The site on this CN hydrolase domain-containing protein poses a problem of mixed chemistry. Methionine, valine, leucine and aromatic side chains lie among charged ones on its helices and strands, so a binder has to cover nonpolar surface while accommodating groups that are costly to strip of water. The binder here is a nanobody. All structures and binding effects are computed predictions, with no experimental measurement behind them.

Target sequence: MRVSLIHLKTRDSLEEIFKAVHERIREAAEQKPNFVALPEYFSVPGFIEKYSSVMEIFESTYDPTVKFLMEVSAELPDIYIVGGTLIERDRNAFFNTCTVWKDAELLGAYRKRNLVNVEVKMGLSRGDRPAVFPTEFGKIGLLICADIFDAEAVKQTVDLGAEVIFLPVASLSTHPDVKGHPLSEKIASENGVYIAKIGNVRSGARGGRSAVIAPWGVIGEAPLTPTDFVLTVDLDMQRLKAYRKGISGGFSTPR

Starting nanobody: EVKLVESGGGLVQPGGSLRLSCAASGGTFSDYGYGWYRQTPGKQRDLVADILSVGRTNYGDSVKGRFTISRDNTKNTVYLQMNSLKPEDTAVYYCARLTFDISSGKLEPDNYWGQGTQVTVSS

The predicted pose of the binder on its target:
Amino acid sequence: MRVSLIHLKTRDSLEEIFKAVHERIREAAEQKPNFVALPEYFSVPGFIEKYSSVMEIFESTYDPTVKFLMEVSAELPDIYIVGGTLIERDRNAFFNTCTVWKDAELLGAYRKRNLVNVEVKMGLSRGDRPAVFPTEFGKIGLLICADIFDAEAVKQTVDLGAEVIFLPVASLSTHPDVKGHPLSEKIASENGVYIAKIGNVRSGARGGRSAVIAPWGVIGEAPLTPTDFVLTVDLDMQRLKAYRKGISGGFSTPR
Amino acid sequence: EVKLVESGGGLVQPGGSLRLSCAASGGTFSDYGYGWYRQTPGKQRDLVADILSVGRTNYGDSVKGRFTISRDNTKNTVYLQMNSLKPEDTAVYYCARLTFDISSGKLEPDNYWGQGTQVTVSS
């Protein structure tokens, strides 16, 4: 399985965002990936806290974002698009929603379950179910940002058979003294899963580093520079299956 | 404000043809899907055909092979070419702007409808 993570600098207009993202996706496609993945809120200019209401975000971003993802998926019919996240409305509720596309078709979606403070203040609603999708390359799971801290959400996703977890994140500043991806490494090693973390960067921001974490460590990471970056990594799915057999039959208890 | 205006309806004999037009104004035409619906008295509006922003099309079973939906983004217009018309095709035809609903995975009307155009197929 080959994955390309689109590590994005934040921008202040949809036009600039879609132009930049389209250029990076075309760059990624040259590596013939099976999956291209985008960050949390990739199509929300300036980040959600700049807006007076969630309705304002939805009205200005939803239909253009769905159109963009559908068009890119149609242009690249052999590639799965993990569409980052967008603001979805369902009746009177709003969600932070990750979509998966293939050949301009929506294959599924996942609503963020663990909201951060700004999302609660904006009036977003929590999702209520895991999302795991079979593909010819392996089973993929979706979690969004703070969902990774929810041990039950992680467990449900793993128990449904996810081999690779796509984890869109927004501009998370990593404290300068914190190195690597310690929680993601722990989750990957304990559960025998890959984690594909797709982040963005603000000008002058720290952290939000896009990375691919295997059960045996970090196998790819975007640079800390405040620039766009295409991170393409090959996932050894046979090695993952062997690793999983080791942890299920292995060393946890004597018999 | 988004406005949709249908035209091209009329009286036609069985086996005849009509072309309906839906002119859209007051919005970003290329960002949306569009659909043709039809309604007979006392019934709900039924989907006849729809077209995605990317140009992919879908048809109701009763019109497949006879009707063709198309769009011209330079004229902000959606067309319905209706061939081999039958008396059962007699209805008021409505144009609607569509949005993609993630929860259903389908195109749905977003409350912008035209006023309708009458199509009558009669000998």

Residues are numbered sequentially along each chain, not by an antibody scheme. Each mutant is compared with the parent sequence, the best design up to that point.

## Mutant 1: S53K

Variant S53K, in CDR2, is predicted to be strongly affinity-lowering. The original serine only grazes target K67, and the mutant cannot be placed reliably on the target. Repulsion between the lysines is a plausible cause. S53 is retained.

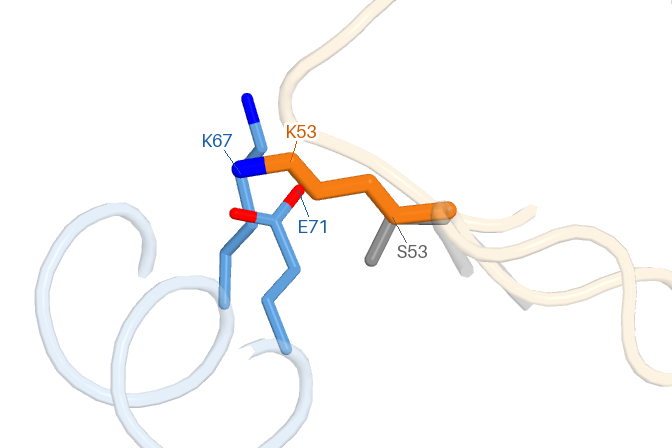
S53K laid onto the parent pose near target K67 and E71, with the old side chain gray, the new one orange and target residues blue. These views use one predicted model apiece and draw its polar contacts as dashes; the description keeps to bonds found in a majority of the models.

## Mutant 2: L52I

With L52I in CDR2, the binder is expected to grip the target about the same. Leucine rests against target M70, whereas isoleucine scarcely reaches it, suggesting that close packing here contributes little. The parent sequence is unchanged.

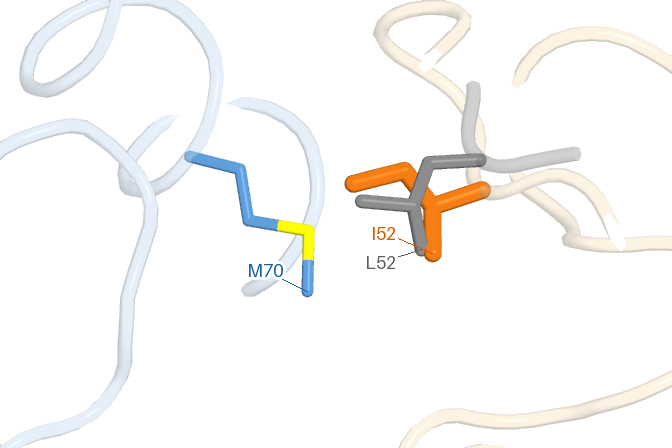
L52I beside target M70.

## Mutant 3: D31K

Carrying D31K in CDR1, the binder is predicted to attach less firmly. Lysine still lies against target K67 but loses the aspartate's salt bridge to it, and binder R56 no longer packs against target D103. Replacing an attractive charge pair with like charges probably explains the decline. D31 stays.

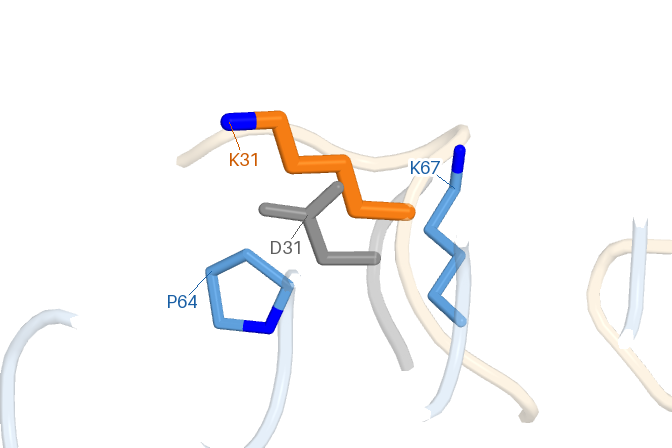
D31K with target P64 and K67.

## Mutant 4: F100N

As for F100N in CDR3, the binder ends up with far worse predicted binding. Phenylalanine nestles among target V66, M70, W101 and L106, while its backbone hydrogen-bonds to target Y62. The mutant yields no dependable bound structure, presumably because a small polar amide cannot cover this hydrophobic patch. F100 is kept.

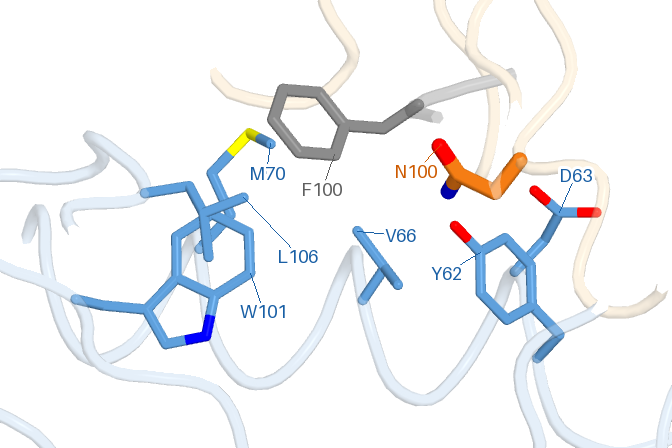
F100N laid onto the parent pose among target Y62, V66, M70, W101 and L106.

## Mutant 5: R56V, F100Y, S103V

The R56V, F100Y, S103V variant is predicted to bind far less avidly than the parent sequence. In the parent, CDR2 residue R56 forms a salt bridge with target D103 and hydrogen-bonds to its backbone, while CDR3 residue S103 skims target E88, D90 and R111. The mutant's placement is uncertain. Removing the salt bridge or bringing a hydroxyl into the hydrophobic patch could be costly, but the effects cannot be separated. None of these mutations is kept.

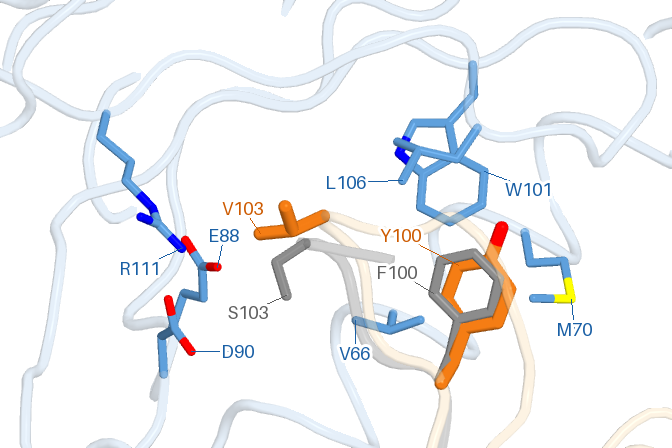
F100Y and S103V with target V66, M70, E88, D90, W101, L106 and R111.

## Mutant 6: D101I

Variant D101I, in CDR3, is computed to be affinity-enhancing. Both side chains merely brush target Y62. Elsewhere, binder S53 settles against target K67, binder R56 loses its packing and salt bridge with target D103, and binder I102 loses its backbone hydrogen bond to target Y62. These contacts do not explain the gain. D101I enters the parent sequence.

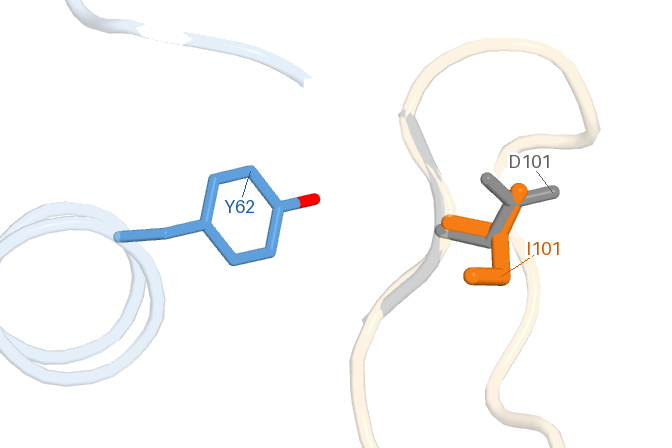
D101I beside target Y62.

## Mutant 7: V54R

With V54R in CDR2, the modelled binder grips the target worse. Valine lies across target M70 and E71, while arginine keeps only the E71 contact, without forming a salt bridge. Binder R56 also loses its hydrogen bond to the target D103 backbone. The position seems to prefer a nonpolar group that covers the methionine, and V54 remains.

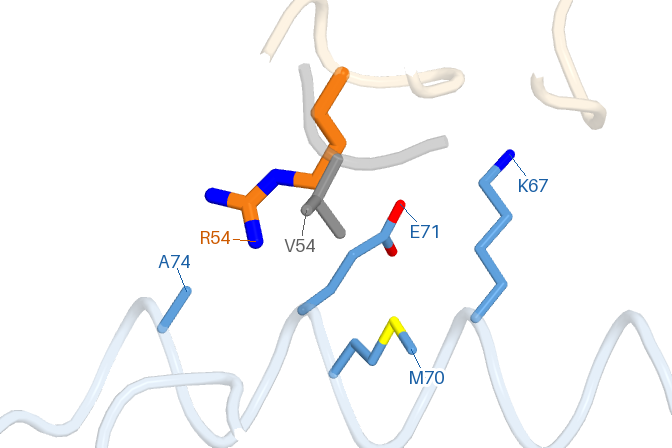
V54R with target K67, M70, E71 and A74.

## Mutant 8: S30N, T99A, F100M

Carrying S30N, T99A and F100M, the binder is expected to attach much less firmly. CDR1 position 30 stays in marginal contact with target K67. In CDR3, alanine gives up the threonine's hydrogen bond to target D63, and methionine keeps the phenylalanine's contacts except that with target M70. Packing also lapses between binder D31 and target P64, and between binder S53 and target K67.

A new hydrogen bond from binder Y32 to target D63 and a restored salt bridge from binder R56 to target D103 do not compensate. The CDR3 losses are plausible causes, though neither is isolated. The parent sequence stands.

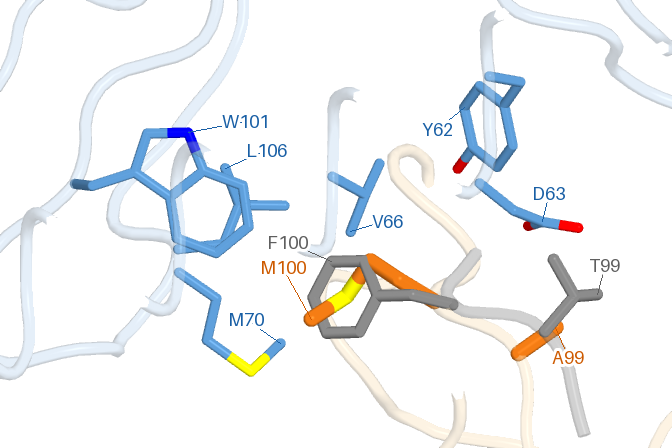
F100M and T99A with target Y62, D63, V66, M70, W101 and L106.

## Mutant 9: S53R

As for S53R, the binder ends up binding worse in the prediction. Like serine, arginine contacts target K67, but it puts a positive charge close to that lysine. Salt bridges form from binder R53 to target E71 and from binder R97 to target D63, yet binder V54 comes away from target M70 and E71, and binder D31 from target P64. Repulsion, as suspected for S53K, and disturbed packing may outweigh the new pairs. The mutation is dropped.

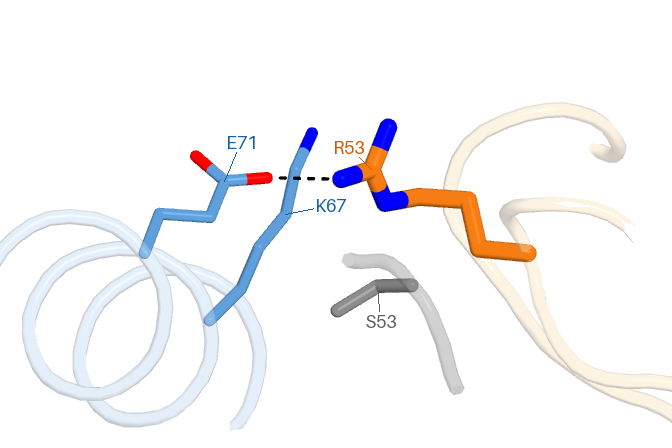
S53R with target K67 and E71.

## Mutant 10: D31R

The D31R variant is expected to bind less avidly than the parent sequence. Arginine preserves packing against target P64 but forfeits the packing and salt bridge with target K67. Together with D31K, this suggests that the negative charge matters. D31 again stays.

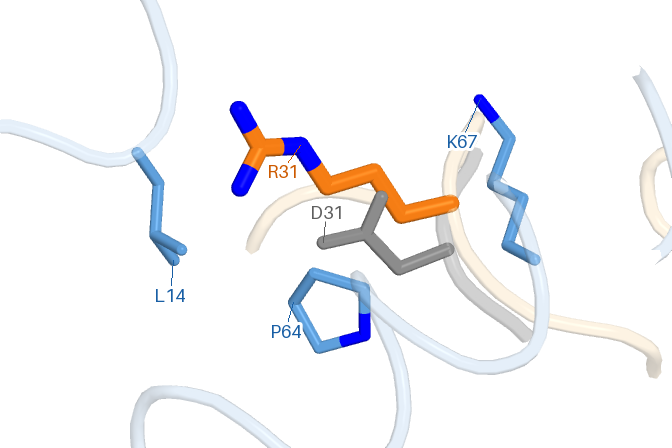
D31R with target L14, P64 and K67.

## Mutant 11: S53Y

Variant S53Y is predicted to be strongly affinity-enhancing. Where serine meets only target K67, tyrosine lies against both K67 and M70 and hydrogen-bonds to the K67 backbone. Binder I102 regains its backbone hydrogen bond to target Y62, while binder R56 loses its bond to the target D103 backbone. A neutral ring probably suits this spot because it covers methionine and the lysine's hydrocarbon stem without adding positive charge. S53Y is carried forward.

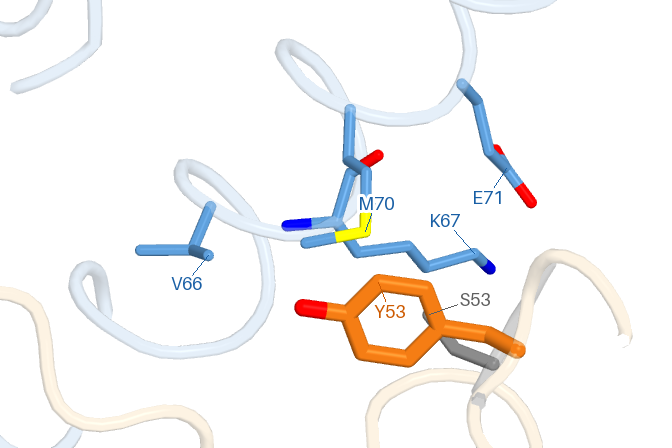
S53Y with target V66, K67, M70 and E71.

## Mutant 12: V54L, I101L, I102V

With V54L, I101L and I102V, the binder is computed to grip the target better. Binder L54 preserves the contacts with target M70 and E71, and binder L101 remains peripheral, grazing target L106 as well as Y62. Binder V102 keeps the backbone hydrogen bond and the packing against target Y62, E88 and T99, but trades target L86 and L106 for V66. These conservative changes may refine the fit, although none can be credited alone. All three join the parent sequence.

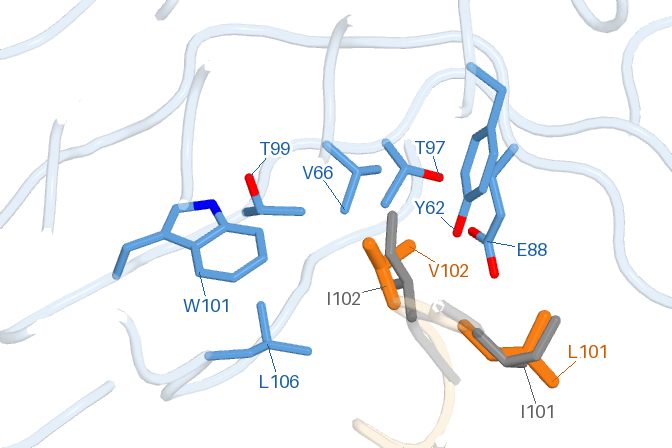
I102V and I101L with target Y62, V66, E88, T99 and L106.

## Mutant 13: Y53S, L54V, T99S

Carrying Y53S, L54V and T99S, the binder is predicted to attach far less firmly. Binder V54 and S99 keep their predecessors' contacts, but position 53 no longer reaches target M70. Binder S30 loses a backbone hydrogen bond to target K67, and binder V102 parts from target V66. Given the effect of S53Y alone, removing the tyrosine is probably a major cause. The parent sequence is retained.

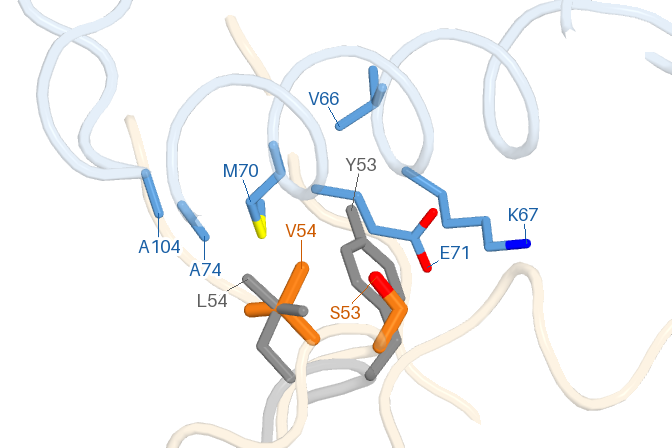
L54V and Y53S with target V66, K67, M70 and E71.

## Mutant 14: D31F, Y53S, V102I

As for D31F, Y53S and V102I, the binder ends up with much worse modelled binding. Binder F31 rests on target P64 and K67 but cannot keep the salt bridge, and binder S53 leaves target M70 and hardly meets K67. Binder I102 exchanges target V66 for L86 and L106 and lacks the backbone hydrogen bond to target Y62. Binder S30 also loses a hydrogen bond to target K67, and binder L52 its contact with target M70. Earlier single mutants point to positions 31 and 53 as likely contributors. These mutations are discarded.

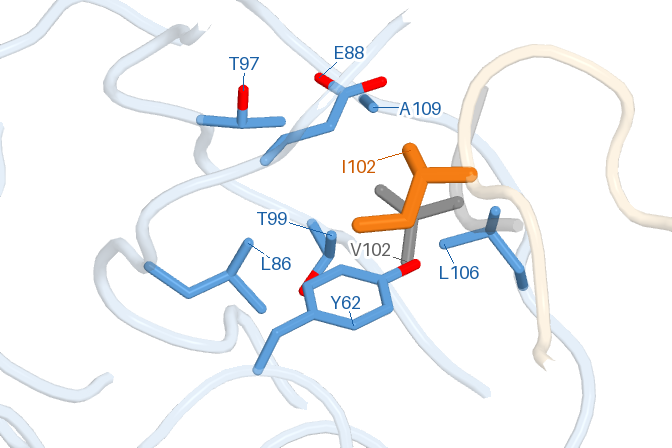
V102I with target Y62, L86, E88, T99 and L106.

## What the predictions favor

The best design is mutant 12, which differs from the start by S53Y, V54L, D101L and I102V. It is predicted to bind far better than the starting nanobody, with a confidently modelled interface.

Final sequence: EVKLVESGGGLVQPGGSLRLSCAASGGTFSDYGYGWYRQTPGKQRDLVADILYLGRTNYGDSVKGRFTISRDNTKNTVYLQMNSLKPEDTAVYYCARLTFLVSSGKLEPDNYWGQGTQVTVSS

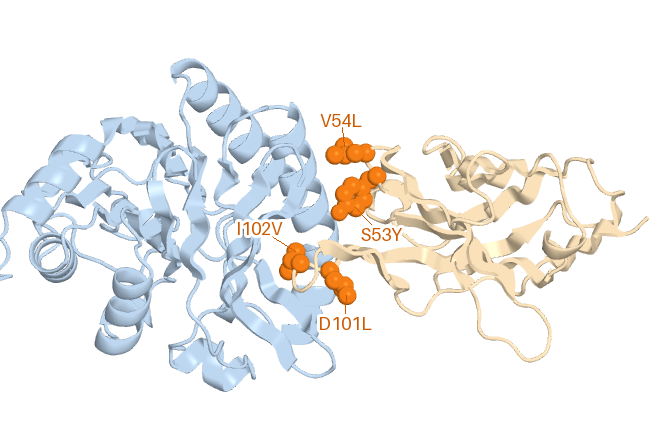
The final complex, with the target pale blue, the binder pale orange and side chains that differ from the start as orange spheres.

The predictions favor a hydrophobic center supported by polar partners. In CDR3, F100 covers target V66, M70, W101 and L106, and a branched aliphatic residue at binder position 102 packs against target Y62 and hydrogen-bonds to it through the backbone. Binder position 99 offers a hydroxyl to target D63, although its value is not tested alone. Binder position 101 fares better with an aliphatic side chain than with aspartate, for reasons the contacts leave open.

Along the helical surface bearing target K67, M70 and E71, the favored binder has aspartate at 31, tyrosine at 53 and a nonpolar residue at 54, while 52 tolerates leucine or isoleucine. The predictions argue against positive charge at binder positions 31, 53 and 54, and against giving up the aromatic ring at 53 or 100 for a small polar side chain.